Reshaping a Minibinder Against LptC

An arginine on a strand of the target, its long side chain ending in a positive charge, lay amid the site studied here, flanked by hydrophobic residues and an exposed loop. The target was LptC from Myxococcota, the periplasmic protein of the lipopolysaccharide export ABC transporter. All structures and effects on binding were computed predictions, with no laboratory test behind them.

Target sequence: MGLGFELSEAFSGSYYLLDEPLRDHAIRLSLHVSVDGLRRFVIERKAQAEGLVFVEGIAERDPAGVRVNGTVTMKLFDEKRIPYDLSFEGDDGRAWRLRGQRDFFMHDAVDSLTILPASLYDDRGVESGRAILRFDPKTELAATVRSFRPRLKAFRLSGA

Starting binder, 64 residues: MKKFKNKEWKDFSKEDKKELNKYFNKWFEKRAGHAPKKFPPYSEEQLETVYKAIKRYFKEEEKK

Predicted structure:
């Protein structure tokens, strides 16, 4: 039992593979971010993330995206960064990881154009690609703000 | 830009590799439009992979 919160975020952009660095591919990411309790969150600074990712050429079996899960760590005032660590399954059944971090800016206009640089890692932990994802607040701001909700009876949600 | 075009990978000094690494990171990050420096430098193995892929591309363009 505890007070927590939840919100949603959406990003879109492109990535390249290190062995084909001149070719851009589409990538999209939508996340539901949640915290079960504020007390633990203040100490650990970690939120759970789950949602959908579309990675052209790697995970494109569903145009709406394939399931992705992981964590978002909010190091706001000590490092001004928001690390993301996410996992998903490619179309060939292999595990992939998307890891990056977002700068937290103090002024409003830059937040609307916040870039999430991220690396794609294959199932051996090898960095295979680099992505730039963007949050577009003109299309997503109201949805993100409206998605923020307190959670009064947060408990561990164990789901597939 | 093309100052490394005629140089073989085996002839790159440590300074050349550092310069190339900065050049590639800046080049790809510049296309993102907003410039926070969030990617680590390429490892030497990764740098070789990226360099050879780009060199192959330019050689094929010259044949056209």
């Amino acid at each position: 039992m505890g007070l927590g919160f939840e919100l949603s975020e959406a990003f879109s952009g492109s990535y390249y593979l290190l062995d084909e660095p001149l070719r851009d591919h589409a990538i999209r990411l939508s996340l539901h971010v949640s915290v079960d309790g504020l007390r633990r969150f203040v100490i650990e600074r970690k939120a759970q993330a789950e949602g959908l990712v579309f990675v052209e050429g790697i995970a494109e079996r569903d145009p709406a995206g394939v399931r992705v899960n992981g964590t978002v760590t909010m190091k706001l005032f000590d490092e001004k960064r928001i690390p993301y660590d996410l996992s998903f399954e490619g179309d060939d059944g292999r595990a992939w990881r998307l890891r990056g971090q977002r700068d937290f800016f103090m002024h409003d206009a830059v937040d609307s154009l916040t870039i999430l640089p991220a690396s794609l890692y294959d199932d051996r932990g090898v960095e295979s690609g680099r992505a730039i994802l963007r949050f577009d607040p003109k299309t997503e701001l109201a949805a993100t703000v409206r998605s923020f909700r307190p959670r009064l009876k947060a408990f561990r949600l164990s789901g597939a | 830009m093309k100052k490394f075009k005629n140089k073989e990978w085996k002839d790159f000094s440590k300074e050349d590799k550092k310069e190339l690494n900065k050049y590639f990171n800046k080049w790809f990050e510049k296309r993102a439009g907003h410039a926070p420096k969030k990617f680590p430098p390429y490892s030497e193995e990764q740098l070789e992979t990226v360099y050879k892929a780009i060199k192959r591309y330019f050689k094929e363009e010259e044949k056209k």

The binder met the target with two helices and the loop between them. That loop lay against the arginine, target Arg130, while the helices covered target Leu18, Pro21 and Leu22. Each candidate was made from the best design so far and compared with it. Replaced residues always belong to the binder, and the residues they touched to the target.

Candidate 1 changed tryptophan 27 to tyrosine, arginine 31 to tyrosine, phenylalanine 39 to alanine and valine 50 to leucine. Trp27 had touched target Leu22, Phe39 Pro117, Ala118, Arg130 and Ile132, and Val50 Leu18 and Pro21; Arg31 had no steady partner. The set was expected to weaken binding greatly. No reliable pose emerged, perhaps because alanine could not fill the ring's space.

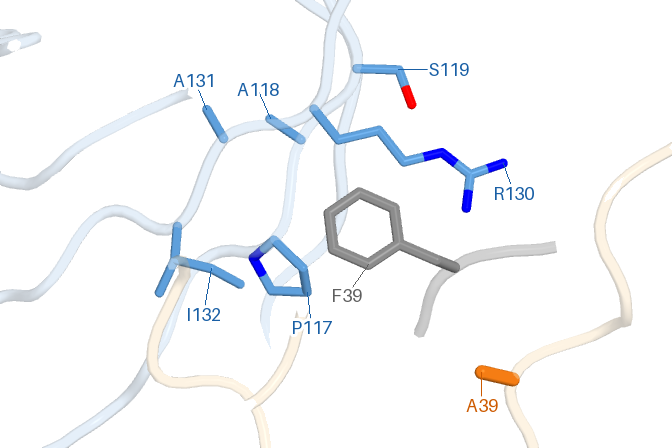
Phenylalanine 39 to alanine, overlaid on the earlier pose near target Pro117, Arg130 and Ile132, with the old side chain gray, the new orange and the target blue. Dashes in these pictures mark polar contacts in a single prediction; a bond that most other predictions lack is treated as absent in the text.

Candidate 2 changed phenylalanine 28 to arginine, proline 36 to aspartate, tyrosine 42 to phenylalanine and isoleucine 54 to valine. Phe28 had rested on target Tyr16 and Pro21, and Ile54 on Pro21 and Leu22. Tyr42 had hydrogen-bonded to Tyr16 and touched Leu18 and Arg130; Pro36 lacked lasting contacts. The mutant was classified as strongly affinity-reducing in the prediction. Its placement was uncertain, possibly because a charge had entered a hydrophobic contact at 28.

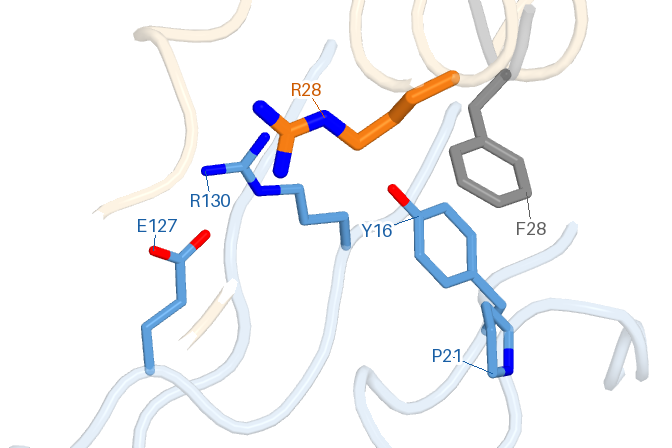
Phenylalanine 28 to arginine, overlaid on the earlier pose near target Tyr16 and Pro21.

Candidate 3 changed tyrosine 42 to phenylalanine and glutamine 46 to arginine. Both had touched target Leu18; Tyr42 also met Arg130 and hydrogen-bonded to Tyr16, and Gln46 hydrogen-bonded to Glu127. Here the pair raised predicted binding, and both were carried forward. Phe42 gave up the hydrogen bond but kept its packing, while Arg46 lay along Leu18, Val126 and Glu127. Binder Thr49 gained Leu18, and Ile54 lost Leu22. Arginine's reach and its charge near a glutamate may have helped, though neither replacement was tested alone.

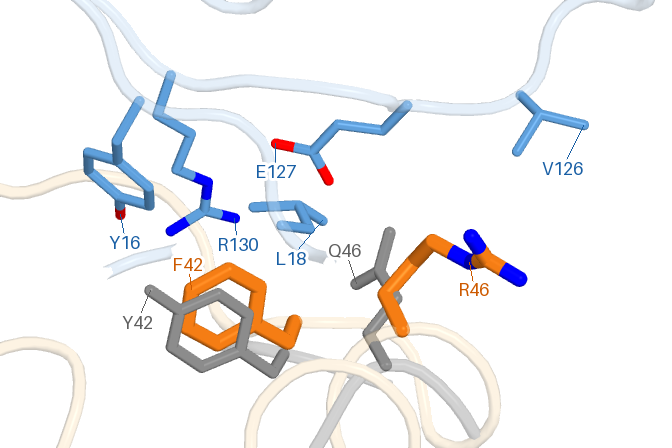
Glutamine 46 to arginine and tyrosine 42 to phenylalanine, with target Leu18, Val126, Glu127 and Arg130.

Candidate 4 changed arginine 31 to leucine and phenylalanine 39 to valine. Arg31 by now formed a salt bridge with target Asp24 and a hydrogen bond to the Pro21 backbone; Phe39 sat between Pro117 and Ile132. Predicted binding after these replacements deteriorated sharply, with no dependable pose. Leucine could make neither polar bond, and valine probably covered too little surface.

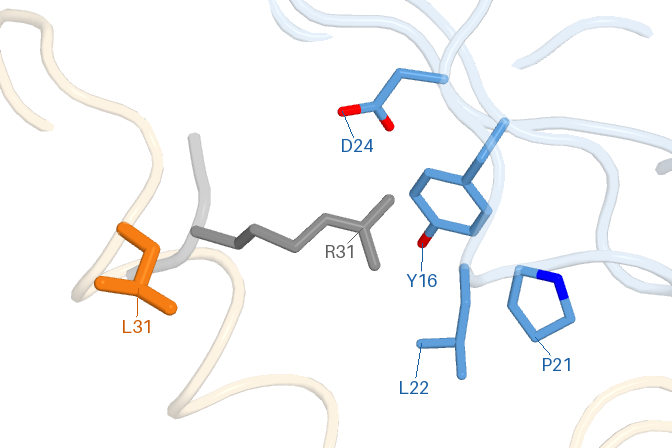
Arginine 31 to leucine, overlaid on the earlier pose near target Pro21 and Asp24.

Candidate 5 changed alanine 32 to asparagine, phenylalanine 39 to methionine, arginine 46 to lysine and alanine 53 to lysine. Ala32 had made a backbone hydrogen bond with target Arg134, and Ala53 had touched Asp19 and Pro21; Phe39 and Arg46 held the contacts described above. Binding was expected to be far weaker. The binder found no clear position, and larger residues may have crowded the two alanine sites.

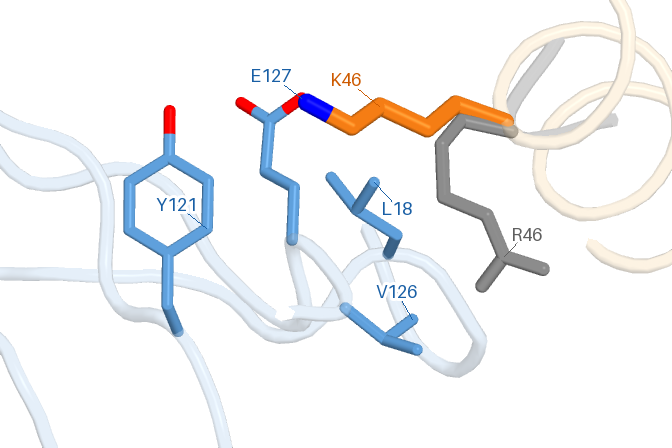
Arginine 46 to lysine, overlaid on the earlier pose near target Leu18, Val126 and Glu127.

Candidate 6 changed phenylalanine 28 to leucine, proline 36 to tyrosine, phenylalanine 39 to serine and phenylalanine 42 to tryptophan. The three rings had together covered target Tyr16, Leu18, Pro21 and the strands around Arg130, while Pro36 had no regular partner. The computed classification was severely affinity-reducing. No convincing complex formed, plausibly because three fitted rings were altered at once.

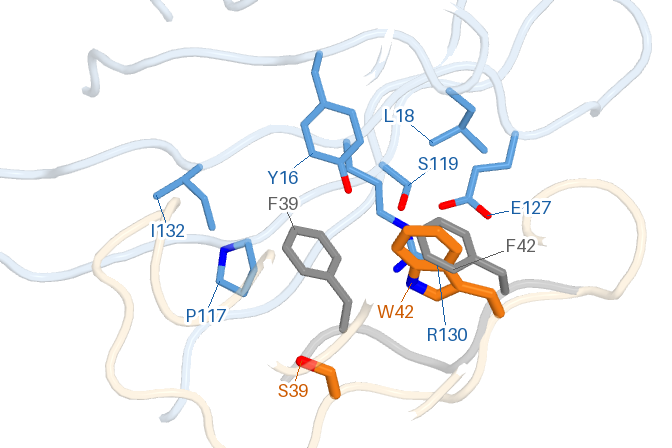
Phenylalanine 39 to serine and phenylalanine 42 to tryptophan, overlaid on the earlier pose near target Leu18, Pro117 and Arg130.

Candidate 7 changed tryptophan 27 to phenylalanine, phenylalanine 42 to tyrosine, arginine 46 to glutamine and valine 50 to leucine. Trp27 had touched target Leu22, and the other three had surrounded Leu18. Here the replacements lowered modelled binding steeply and left the pose unresolved. Tyr42 and Gln46 had been compatible with the starting pose, so suspicion also fell on positions 27 and 50.

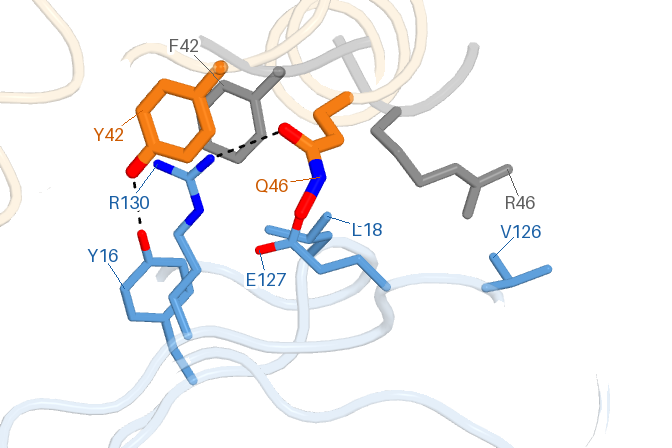
Arginine 46 to glutamine and phenylalanine 42 to tyrosine, with target Tyr16, Leu18 and Glu127.

Candidate 8 changed arginine 46 to lysine and valine 50 to leucine. Both had packed against target Leu18, with Arg46 also reaching Val126 and Glu127, and Val50 Pro21. Predicted binding deteriorated greatly, and no trustworthy arrangement appeared. Charge and hydrophobicity were both conserved, which suggested that shape mattered at one or both positions.

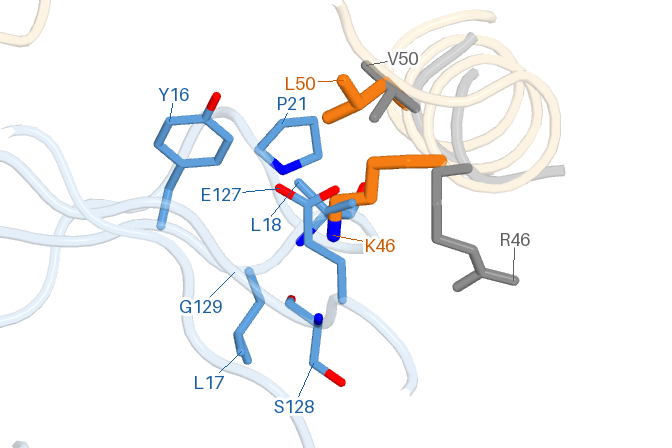
Arginine 46 to lysine and valine 50 to leucine, overlaid on the earlier pose near target Leu18, Pro21 and Glu127.

Candidate 9 changed lysine 37 to methionine and proline 41 to isoleucine. Lys37 had no steady contact, and Pro41 only grazed target Arg130. The pair was expected to weaken binding drastically. The binder could not be placed with confidence. Lost contacts did not explain this, though proline may have held the loop in shape.

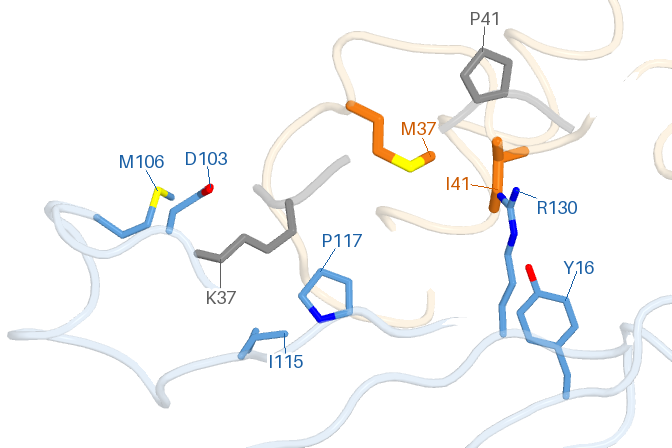
Lysine 37 to methionine and proline 41 to isoleucine, overlaid on the earlier pose near target Pro117 and Arg130.

Candidate 10 changed phenylalanine 39 to valine and tyrosine 57 to glutamine. Phe39 had touched target Pro117, Ala118, Arg130 and Ile132, and Tyr57 had covered Leu22. The prediction classed this mutant as strongly affinity-reducing, without a settled pose. Removing two rings probably stripped packing from both ends of the interface.

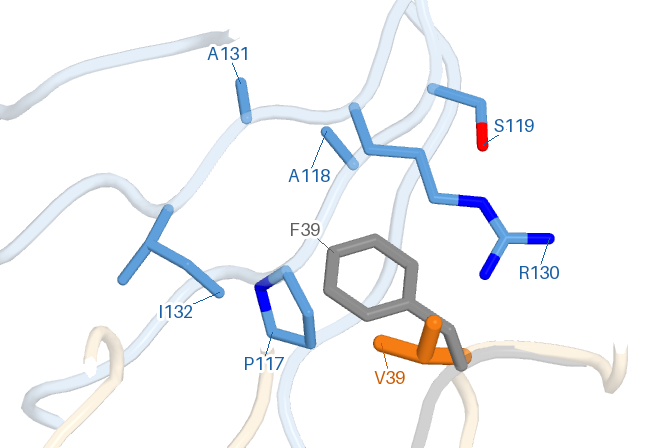
Phenylalanine 39 to valine, with target Pro117, Ala118, Arg130 and Ile132.

Candidate 11 changed phenylalanine 28 to histidine, proline 40 to serine, arginine 46 to methionine and threonine 49 to serine. Phe28 had touched target Tyr16 and Pro21, Arg46 the patch beside Glu127, and Thr49 Leu18 and Asp19; Pro40 had made a backbone hydrogen bond with Arg130. Here computed binding fell a long way, and the pose was doubtful. Serine retained a backbone for that bond but may have loosened the loop.

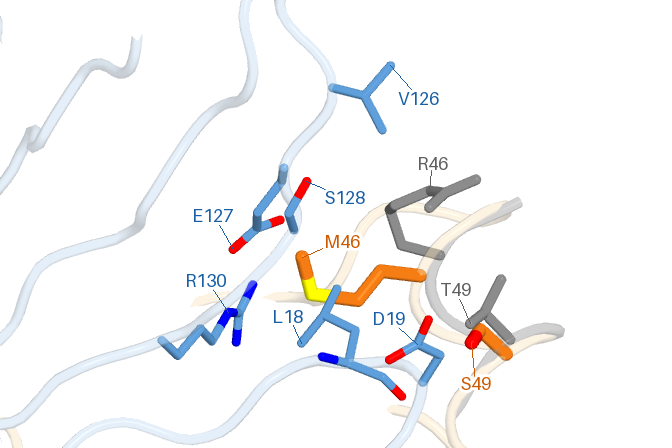
Arginine 46 to methionine and threonine 49 to serine, overlaid on the earlier pose near target Leu18, Asp19 and Glu127.

Candidate 12 changed arginine 31 to tyrosine and arginine 46 to asparagine. Arg31 had bonded to target Asp24 and the Pro21 backbone, and Arg46 had reached Leu18, Val126 and Glu127. Modelled binding deteriorated heavily, with no credible placement. Losing two positive charges beside acidic target residues was a likely cause.

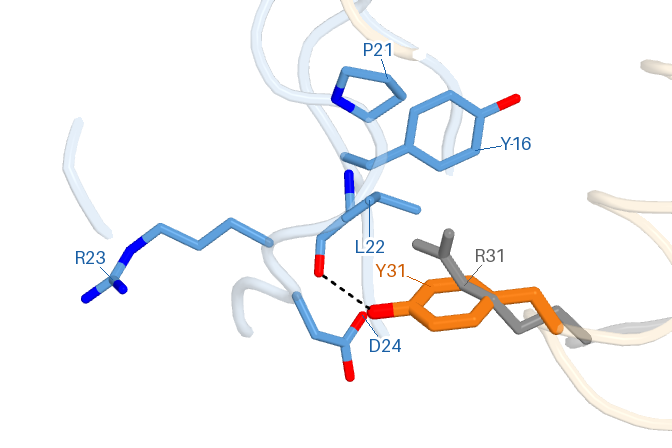
Arginine 31 to tyrosine, with target Pro21, Leu22 and Asp24.

Candidate 13 changed lysine 5 to glutamate, serine 13 to threonine, alanine 35 to proline and phenylalanine 42 to tyrosine. Only Phe42 had held steady contacts, with target Leu18 and Arg130. Binding was expected to weaken greatly, and no firm pose was found. The contacts offered little explanation; the restored hydroxyl or a proline-stiffened loop might have been responsible.

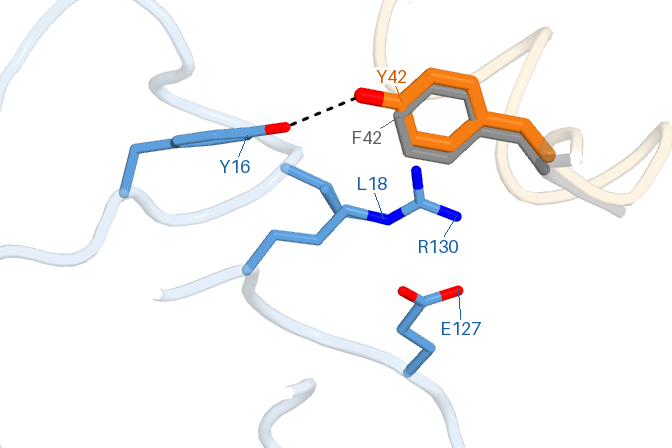
Phenylalanine 42 to tyrosine, with target Tyr16, Leu18 and Arg130.

Candidate 14 changed alanine 32 to tyrosine and arginine 46 to tyrosine. Ala32 had made its backbone hydrogen bond with target Arg134, and Arg46 had lain along Leu18, Val126 and Glu127. The predicted classification was sharply affinity-reducing. The complex was poorly defined, perhaps because a bulky ring suited neither a close backbone approach nor a slender arginine's place.

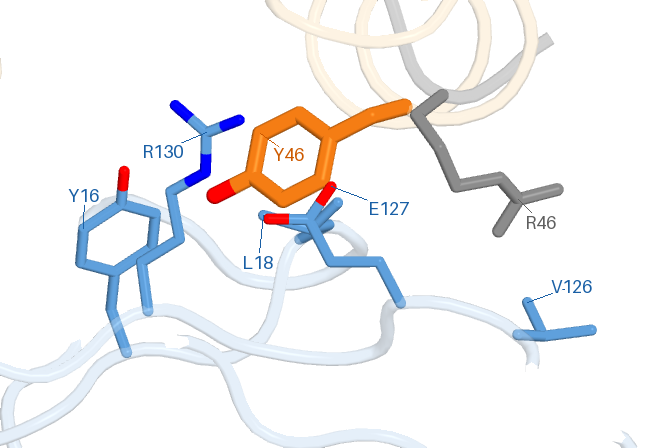
Arginine 46 to tyrosine, overlaid on the earlier pose near target Leu18, Val126 and Glu127.

Candidate 15 changed phenylalanine 28 to leucine and arginine 31 to tryptophan. Both had met target Pro21, with Phe28 also touching Tyr16 and Arg31 pairing with Asp24. Here predicted binding dropped far, leaving no reliable pose. Added hydrophobic bulk at 31 apparently could not make up for a lost ring and salt bridge.

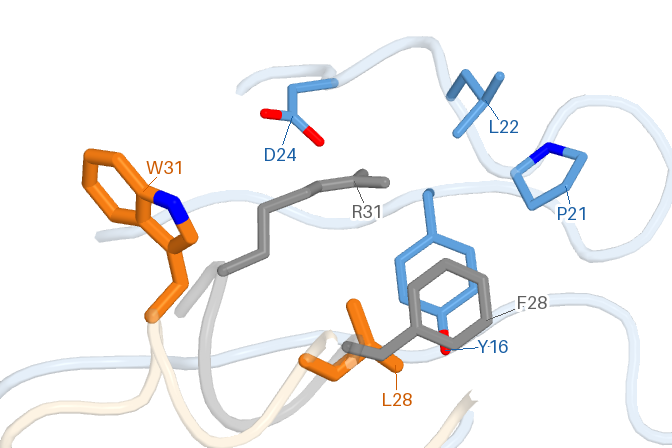
Arginine 31 to tryptophan and phenylalanine 28 to leucine, overlaid on the earlier pose near target Tyr16, Pro21 and Asp24.

Candidate 16 changed valine 50 to isoleucine and tyrosine 57 to glutamate. Val50 had touched target Leu18 and Pro21, and Tyr57 Leu22. Computed binding deteriorated severely, and the binder's position was unclear. Isoleucine may have overfilled a snug spot, or glutamate may have suited this acidic, partly hydrophobic target loop poorly.

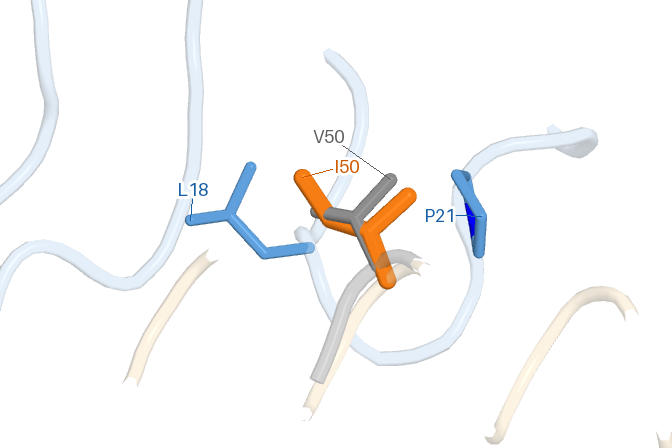
Valine 50 to isoleucine, with target Leu18 and Pro21.

Candidate 17 changed lysine 38 to tyrosine and isoleucine 54 to valine. Lys38 had no steady contact in the best design so far, and Ile54 touched target Pro21. The pair was expected to improve binding, and both were kept. Tyr38 packed against Ile115 and Pro117, while Val54 only brushed Pro21. The ring's new hydrophobic contact was the likelier source of the gain, although it was not isolated.

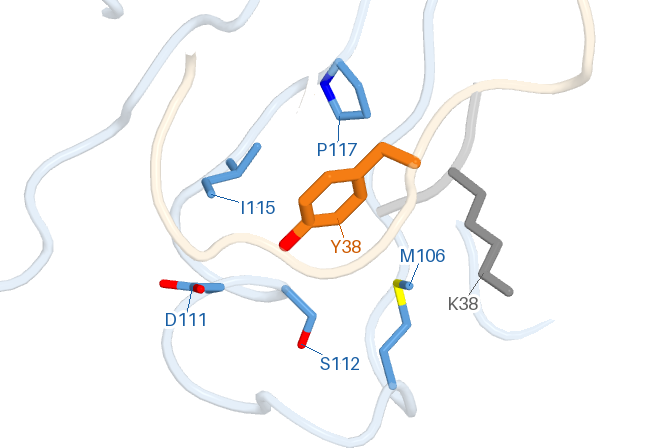
Lysine 38 to tyrosine, with target Ile115 and Pro117.

Candidate 18 changed proline 41 to alanine and phenylalanine 42 to tyrosine. Pro41 had skimmed target Arg130, and Phe42 had packed against it and Leu18. The mutant was classed as strongly affinity-reducing in the prediction, with no dependable pose. Each replacement echoed earlier setbacks, suggesting a need for loop rigidity, a ring without a hydroxyl, or both.

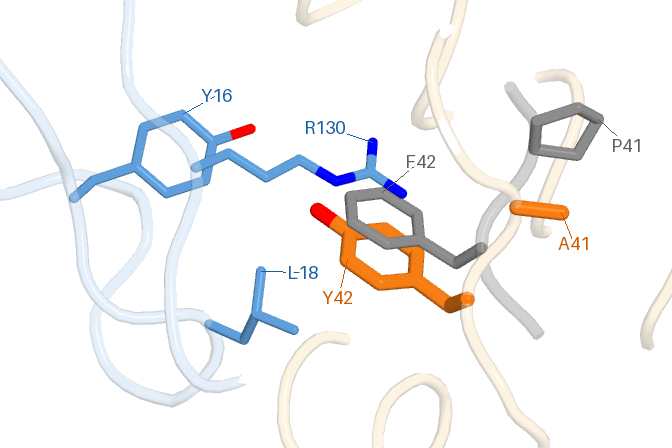
Phenylalanine 42 to tyrosine and proline 41 to alanine, with target Tyr16, Leu18 and Arg130.

Candidate 19 changed glutamate 29 to glycine, histidine 34 to leucine, lysine 37 to serine and lysine 55 to asparagine. None held a steady target contact in the best design so far. Here the replacements raised predicted binding, and all were kept. Leu34 packed against target Ile115 and Ile132, Ser37 lightly touched His107, and Gly29 and Asn55 had no lasting partners. Leucine plausibly suited the two isoleucines, but the credit could not be divided.

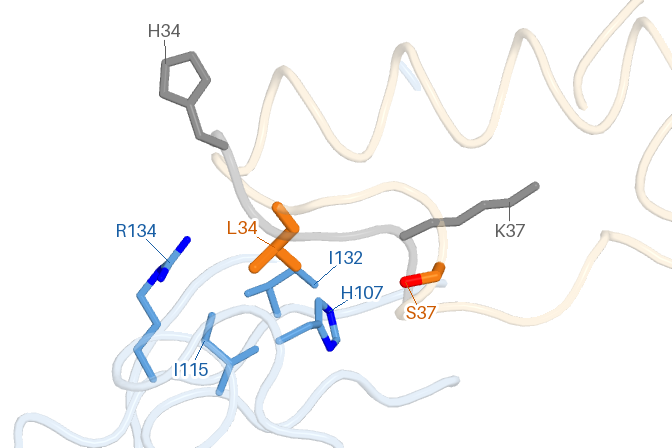
Histidine 34 to leucine and lysine 37 to serine, with target His107, Ile115 and Ile132.

Candidate 19 was the best design overall, with a confidently modelled interface and predicted binding far better than at the start. It carried Gly29, Leu34, Ser37, Tyr38, Phe42, Arg46, Val54 and Asn55.

Final binder: MKKFKNKEWKDFSKEDKKELNKYFNKWFGKRAGLAPSYFPPFSEERLETVYKAVNRYFKEEEKK

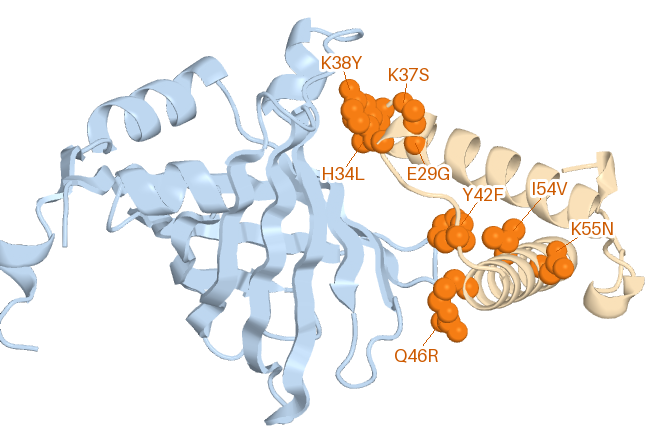
The final complex, with the target pale blue, the binder pale orange and side chains that differ from the start as orange spheres.

The predictions favored hydrophobic cover for the target's strands: binder Phe39 against Pro117, Ala118, Arg130 and Ile132, Leu34 on the two isoleucines, and Tyr38 on Pro117. Target Arg130 also took hydrogen bonds from binder Asn25 and the Pro40 backbone. Across target Tyr16, Leu18, Pro21 and Leu22, they favored rings at binder positions 27, 28, 42 and 57, with compact Val50 and Ala53. Arginines at 31 and 46 suited the acidic edges at target Asp24 and Glu127.

They disfavored candidates that gave up Phe28, Phe39 or either arginine, enlarged positions 32, 50 or 53, restored the hydroxyl at 42, or removed the loop prolines, although these replacements were never tested singly. The predicted gains came with Phe39 and the surrounding core in place and new packing added at the rim.